User: The target is a response regulator receiver protein from Chitinophaga.

Target sequence: MIPVRAKKKLSICLVDEDRLTRSDLAHVLDNMDIYIPIVCSNFHELIAEYLCYTQKGPPNFIISEWYRDFADPDFLVIFSDSQLATIPIVILTDASRAKSVKPPPEMVIIGTLGKPINRKDLKEMLTDYIKHKKVGEYD

Starting nanobody: QLQLVESGGGLVQAGGSMRLSCAASGSLRGYLVGWHRQAPGKQRELVAAILYSVTAYDDSVKGRFTISRDNTKNTVYLQMNSLKVEDTAVYYCARVDDFWRGPTFYWGQGTQVTVSS

Structure prediction before any mutation:
Amino acid sequence: MIPVRAKKKLSICLVDEDRLTRSDLAHVLDNMDIYIPIVCSNFHELIAEYLCYTQKGPPNFIISEWYRDFADPDFLVIFSDSQLATIPIVILTDASRAKSVKPPPEMVIIGTLGKPINRKDLKEMLTDYIKHKKVGEYD
Amino acid sequence: QLQLVESGGGLVQAGGSMRLSCAASGSLRGYLVGWHRQAPGKQRELVAAILYSVTAYDDSVKGRFTISRDNTKNTVYLQMNSLKVEDTAVYYCARVDDFWRGPTFYWGQGTQVTVSS
């Protein structure tokens, strides 16, 4: 008999202040049958959404624009003192800033994507992550 | 054992204001704390939540209610303005542990808020 639970969909939250970037990412992910529980403009909004919906599990990872949220003192305190730091993050940045990204050591950064989004690069990264992440890092 | 005690409820006219307090016997720093309410015959629903400086509100209270915290008193507040009859409920404070990974709720006893027309 097949287990009662169906195989869990990959879930990804999107965080970027640019509406066109959010729309482009959401389109690519939807075409890959990926669940997108939250799409928002900044990390503060992401946290607020999860505060309201605590019965949802965490996303498998977050695709987030880098620099605005990580300069916020409240964000740094939340990440250093909370369980939020365990969620893997893919950083979105333009190519000129990619080399200057210096994340807090508490964060689990699994990759960086350039803007404008290259759909082939995004699909390759997600495919590779899905293959490797199945080895027990999901919950 | 953590104890949460709500206070500040009572009778208020529609359009009025009221401030609820939730005093904890232990630290609330670093924990999600929420205000919930339960109207007669309805399910308990989240009203507002706070984690550090991050706040969130149910749409029905946005712009009217404000959650805040005083870490020196281990107390969380709910300032309620422009009250409506539909805000009538028992209001409960909760500390939520491990909200990402199977939350455990520690509830207070509740405080009645009644808004008369």

Nothing here is measured; all structures and effects on binding are model predictions. Does V54G in the binder strengthen or weaken the complex?

Advisor: It is predicted to weaken it. V54, in CDR2, rests against the target's helical residues H44, I47, A48 and L51. With glycine, the model finds no reliable binding arrangement, probably because that hydrophobic packing is gone.

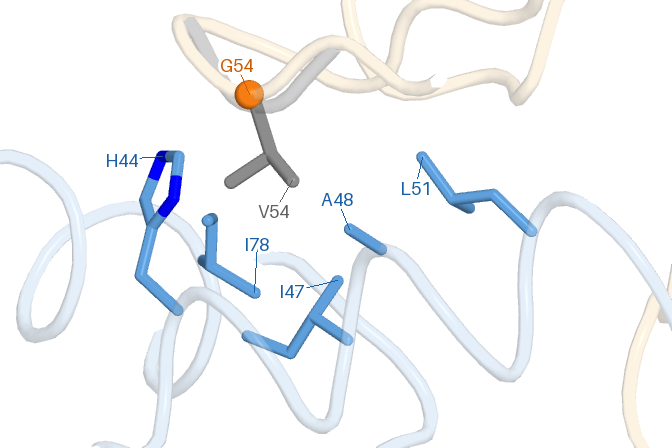
V54G on the earlier pose, with the old side chain gray, the new residue orange and target H44, I47, A48 and L51 blue. Only one of the repeated predictions is pictured each time, with dashes for its possible hydrogen bonds; the text follows the consensus of the predictions, so the two can differ.

User: Is V54Q worth synthesizing if my goal is tighter binding?

Advisor: No, it is expected to bind worse. Again the binder cannot be placed with confidence. Glutamine is longer and more polar than valine, which may suit this largely nonpolar patch poorly.

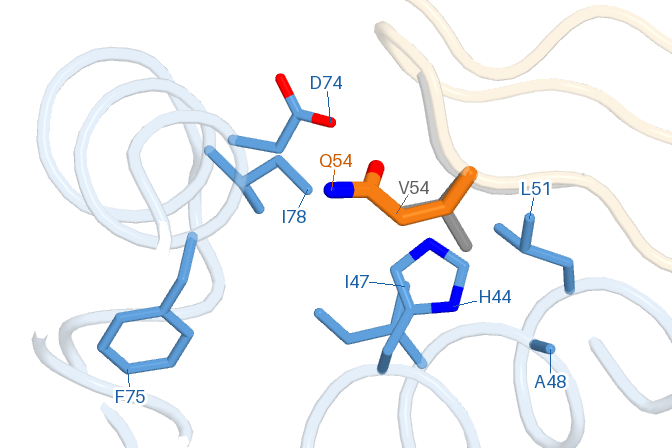
V54Q on the earlier pose, near target H44, I47, A48 and L51.

User: Say we engineer in Y52G. Gain, loss, or no real change?

Advisor: A predicted loss. Y52, in CDR2, lies against target V77, I78 and D81 and hydrogen-bonds to D81. Glycine has neither ring nor hydroxyl, which likely explains why no convincing pose emerges.

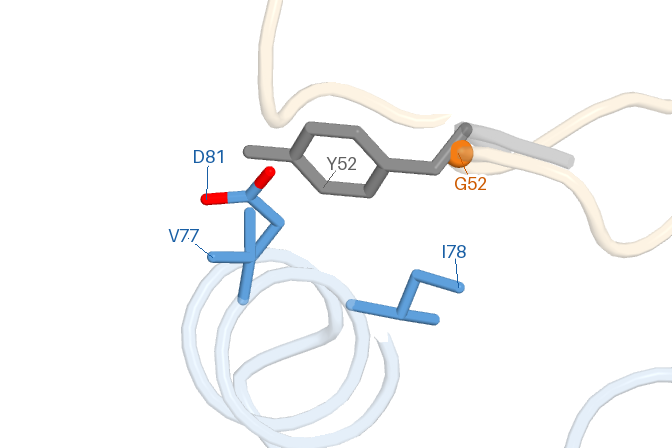
Y52G beside target V77, I78 and D81.

User: Sort L32I into one of three bins: stronger binder, weaker binder, or no change.

Advisor: Stronger binder, as modelled. Both side chains at this CDR1 position touch target L51. Elsewhere, binder F99 leaves that leucine and gains a backbone hydrogen bond to target Q83. Isoleucine branches closer to the backbone and may seat the loops differently, though its own contact does not explain the gain. This design becomes the running best.

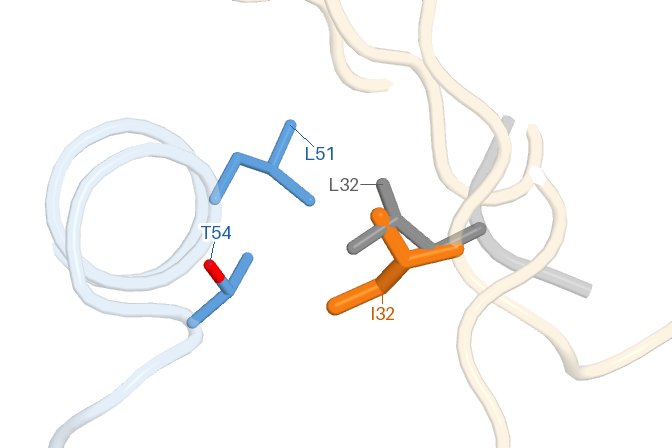
L32I beside target L51 and T54.

User: Does adding F99T weaken or strengthen the association?

Advisor: It strengthens it in the prediction. F99, in CDR3, contacts target Y50, Y53, T54 and Q83, whereas threonine only grazes G57 and P58. However, binder G30 gains a backbone-to-backbone hydrogen bond with target Q83, and binder I32 now meets Y50 and Q83. Binder V54 and W100 lose some packing. Removing the bulky ring may let CDR1 settle closer. F99T is carried forward with L32I.

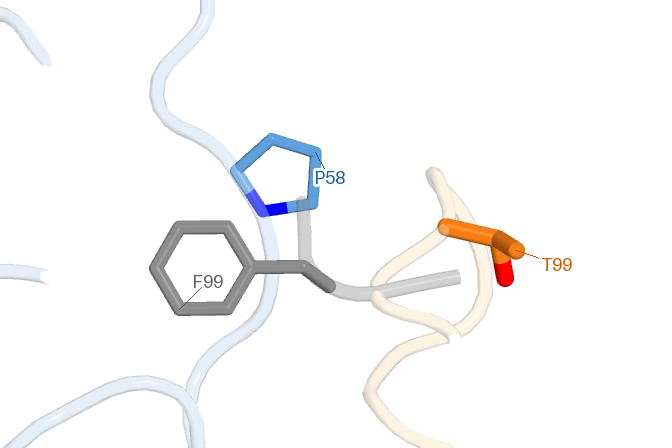
F99T near target P58, with the old binder laid onto the new pose.

User: Does G30Q/Y52F/R101Y strengthen or weaken the complex?

Advisor: It is predicted to weaken it greatly, leaving no dependable pose. In the running best, G30 bonds to target Q83, Y52 hydrogen-bonds to target D81, including its backbone, and R101 in CDR3 has no steady partner. Losing the Y52 hydroxyl or the flexibility of G30 could be responsible, but the effects cannot be separated.

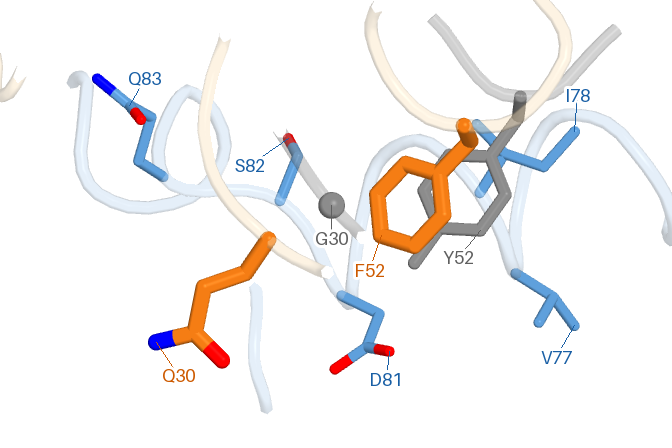
Y52F and G30Q with target V77, I78, D81, S82 and Q83.

User: Is Y52G/S53G/D98G worth making for tighter binding?

Advisor: No, its computed binding is far worse. Binder Y52 gives up its hold on target V77, I78, D81 and S82, and binder S53 its hydrogen bond to D74; both glycines merely brush I78. In CDR3, D98G trades hydrogen bonds to target Y50 and G57 for a backbone bond to Q83. Some packing appears elsewhere, apparently too little to offset the missing side chains and looser loops.

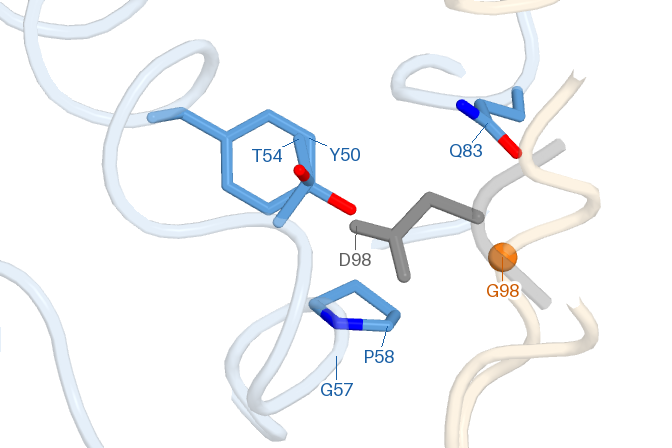
D98G among target Y50, T54, G57, P58 and Q83.

User: Say we put V54G into the current running best. Gain, loss, or no real change?

Advisor: A large predicted loss. Here the valine touches only target I47 and A48, yet without it the model cannot settle on a complex. Even this reduced packing seems important.

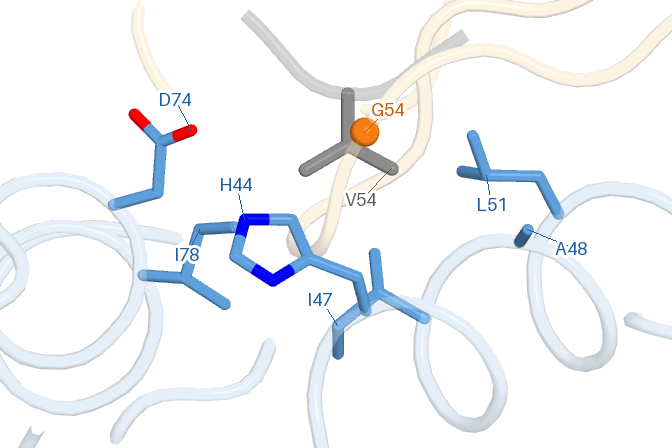
V54G on the earlier pose, near target H44, I47, A48 and L51.

User: Which bin does Y31F/D97F/T99L belong in: stronger, weaker, or no change?

Advisor: Stronger, by prediction. In CDR1, F31 presses against target Q83, which the tyrosine only skims. In CDR3, L99 packs against target Y50 and P58, while F97, like the aspartate, hardly reaches Q83. Binder L51 and V54 gain contact with target L51, and binder V96 with Q83, although I32 loses some packing and D98 its hydrogen bond to target Y50. Better nonpolar fit is a plausible reason, but no single substitution can take the credit. All three join the running best.

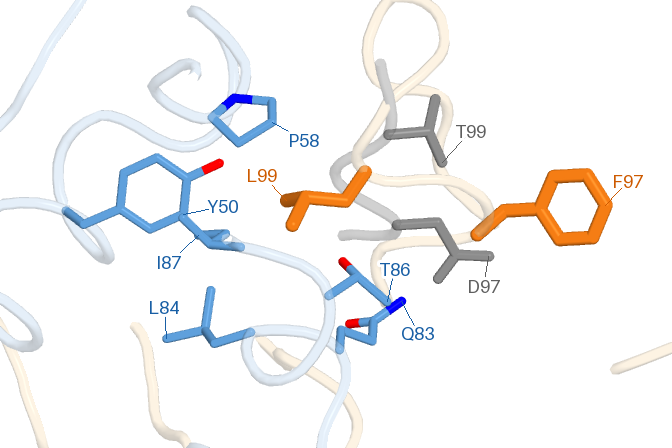
T99L and D97F with target Y50, P58, Q83 and nearby residues.

User: Does F31Y/V54G/F105Y weaken or strengthen the association?

Advisor: It weakens it sharply in the model. Beforehand, F31 meets target Q83, V54 the patch around target I47, and F105 in CDR3 target Q55. The variant has no trustworthy pose. V54G is harmful alone in earlier designs and could suffice, so the effect of the added hydroxyls is unclear.

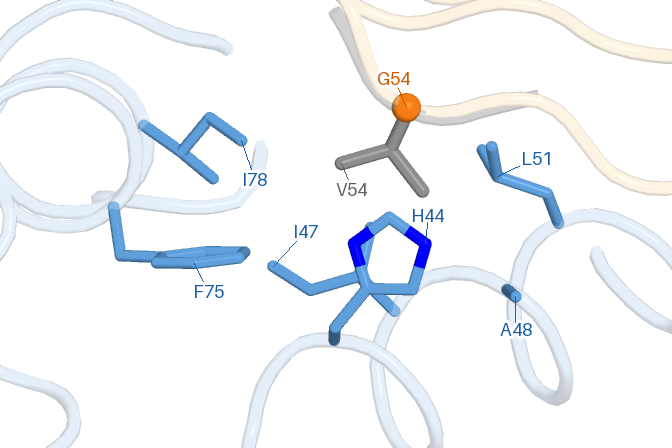
V54G on the earlier pose, facing target H44, I47, A48 and L51.

User: Does F31Y/V54G/W100F strengthen or weaken the complex?

Advisor: The predicted complex is much weaker, and its geometry is uncertain. W100, in CDR3, lies against target P58, T86 and I87 and hydrogen-bonds to T86. Phenylalanine is smaller and lacks the ring NH donor. With F31 and V54 also replaced, though, its share of the loss is unknown.

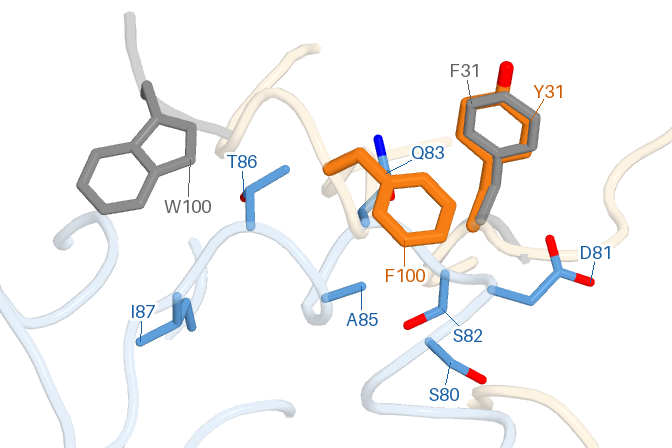
W100F and F31Y on the earlier pose, near target Q83, T86 and I87.

User: Is V54G alone worth synthesizing in this running best?

Advisor: No, it is expected to bind far worse. The valine covers target H44, I47, A48 and L51, and glycine again gives no reliable placement. This substitution could therefore account for both preceding losses, though their other changes are not necessarily harmless.

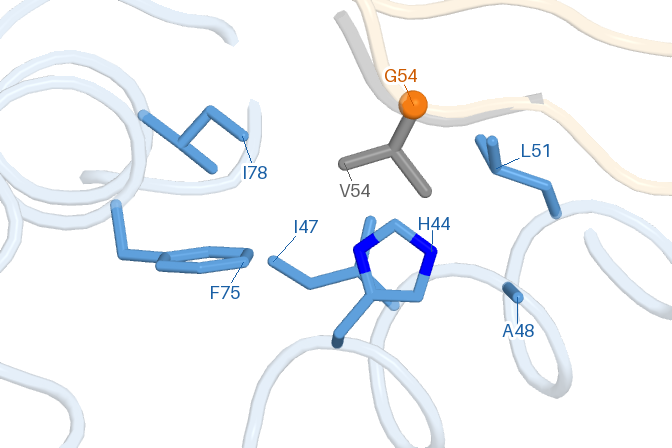
V54G on the earlier pose, beside target H44, I47, A48 and L51.

User: Say we introduce I32L. Gain, loss, or no real change?

Advisor: A large computed loss. I32 sits against target L51 and T54, and its backbone hydrogen-bonds to Q83. Leucine yields no convincing arrangement. The two are similarly hydrophobic, so shape seems to matter, in agreement with the earlier L32I result.

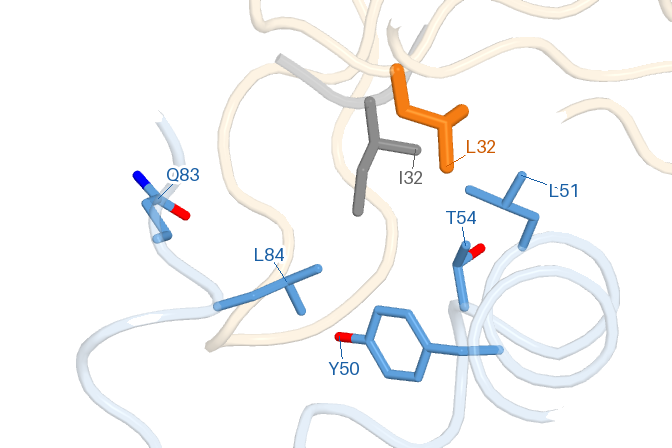
I32L among target Y50, L51, T54, Q83 and L84.

User: How would you sort V96T: stronger, weaker, or no change?

Advisor: Weaker, as predicted. V96, in CDR3, packs against target Q83 and bonds to it through the backbone. Threonine keeps no stable contact, and the binder shifts. Its R29 loses a salt bridge with target D81, and its G30 and F31 lose their contacts with Q83, while binder L51, L99 and W100 find new partners. Replacing a methyl with a hydroxyl may disturb how the loops sit around Q83.

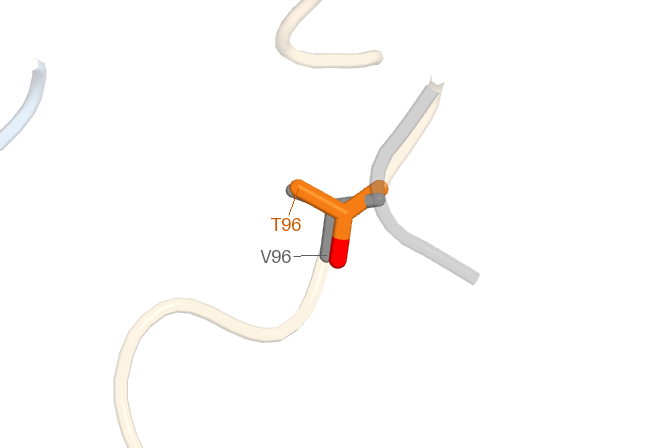
V96T, with the old binder laid onto the new pose.

User: Does Y57F weaken or strengthen the association?

Advisor: It is predicted to do neither. Either ring at this CDR2 position only grazes target C52, so the hydroxyl probably contributes little. The running best stays as it is.

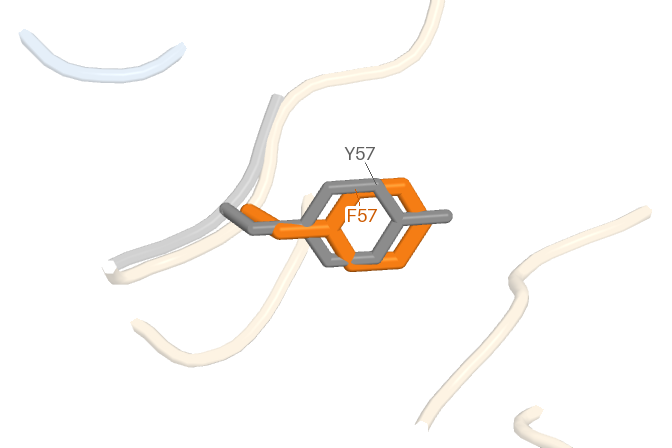
A close-up of Y57F in the binder.

User: Which design is best overall?

Advisor: The one carrying Y31F/L32I/D97F/F99L relative to the start. It is predicted to bind far better than the starting nanobody, with moderate confidence in the modelled interface.

Its sequence: QLQLVESGGGLVQAGGSMRLSCAASGSLRGFIVGWHRQAPGKQRELVAAILYSVTAYDDSVKGRFTISRDNTKNTVYLQMNSLKVEDTAVYYCARVFDLWRGPTFYWGQGTQVTVSS

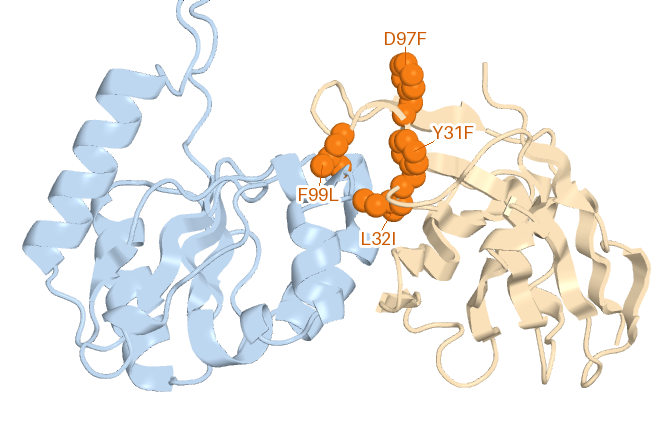
The whole final complex, with the target pale blue, the binder pale orange and side chains that differ from the start as orange spheres.

User: What does this target want from a binder?

Advisor: The predictions favor a compact hydrophobic residue at binder position 54, with valine against target H44, I47, A48 and L51, and a tyrosine at 52 that packs against V77 and I78 and hydrogen-bonds to D81. At binder position 32 they prefer isoleucine, facing target L51 and T54. Target Q83 is a hub, met by the backbones of binder G30, I32 and V96 and by nonpolar packing from F31 and V96.

The best design also places binder L99 against target Y50 and P58, W100 against P58, T86 and I87, and R29 in a salt bridge with D81, though none of these choices is tested alone.

The predictions argue against glycine or glutamine at binder position 54, glycine at 52, leucine at 32 and threonine at 96. They also disfavor phenylalanine at 99, where a smaller side chain does better despite touching less of the target.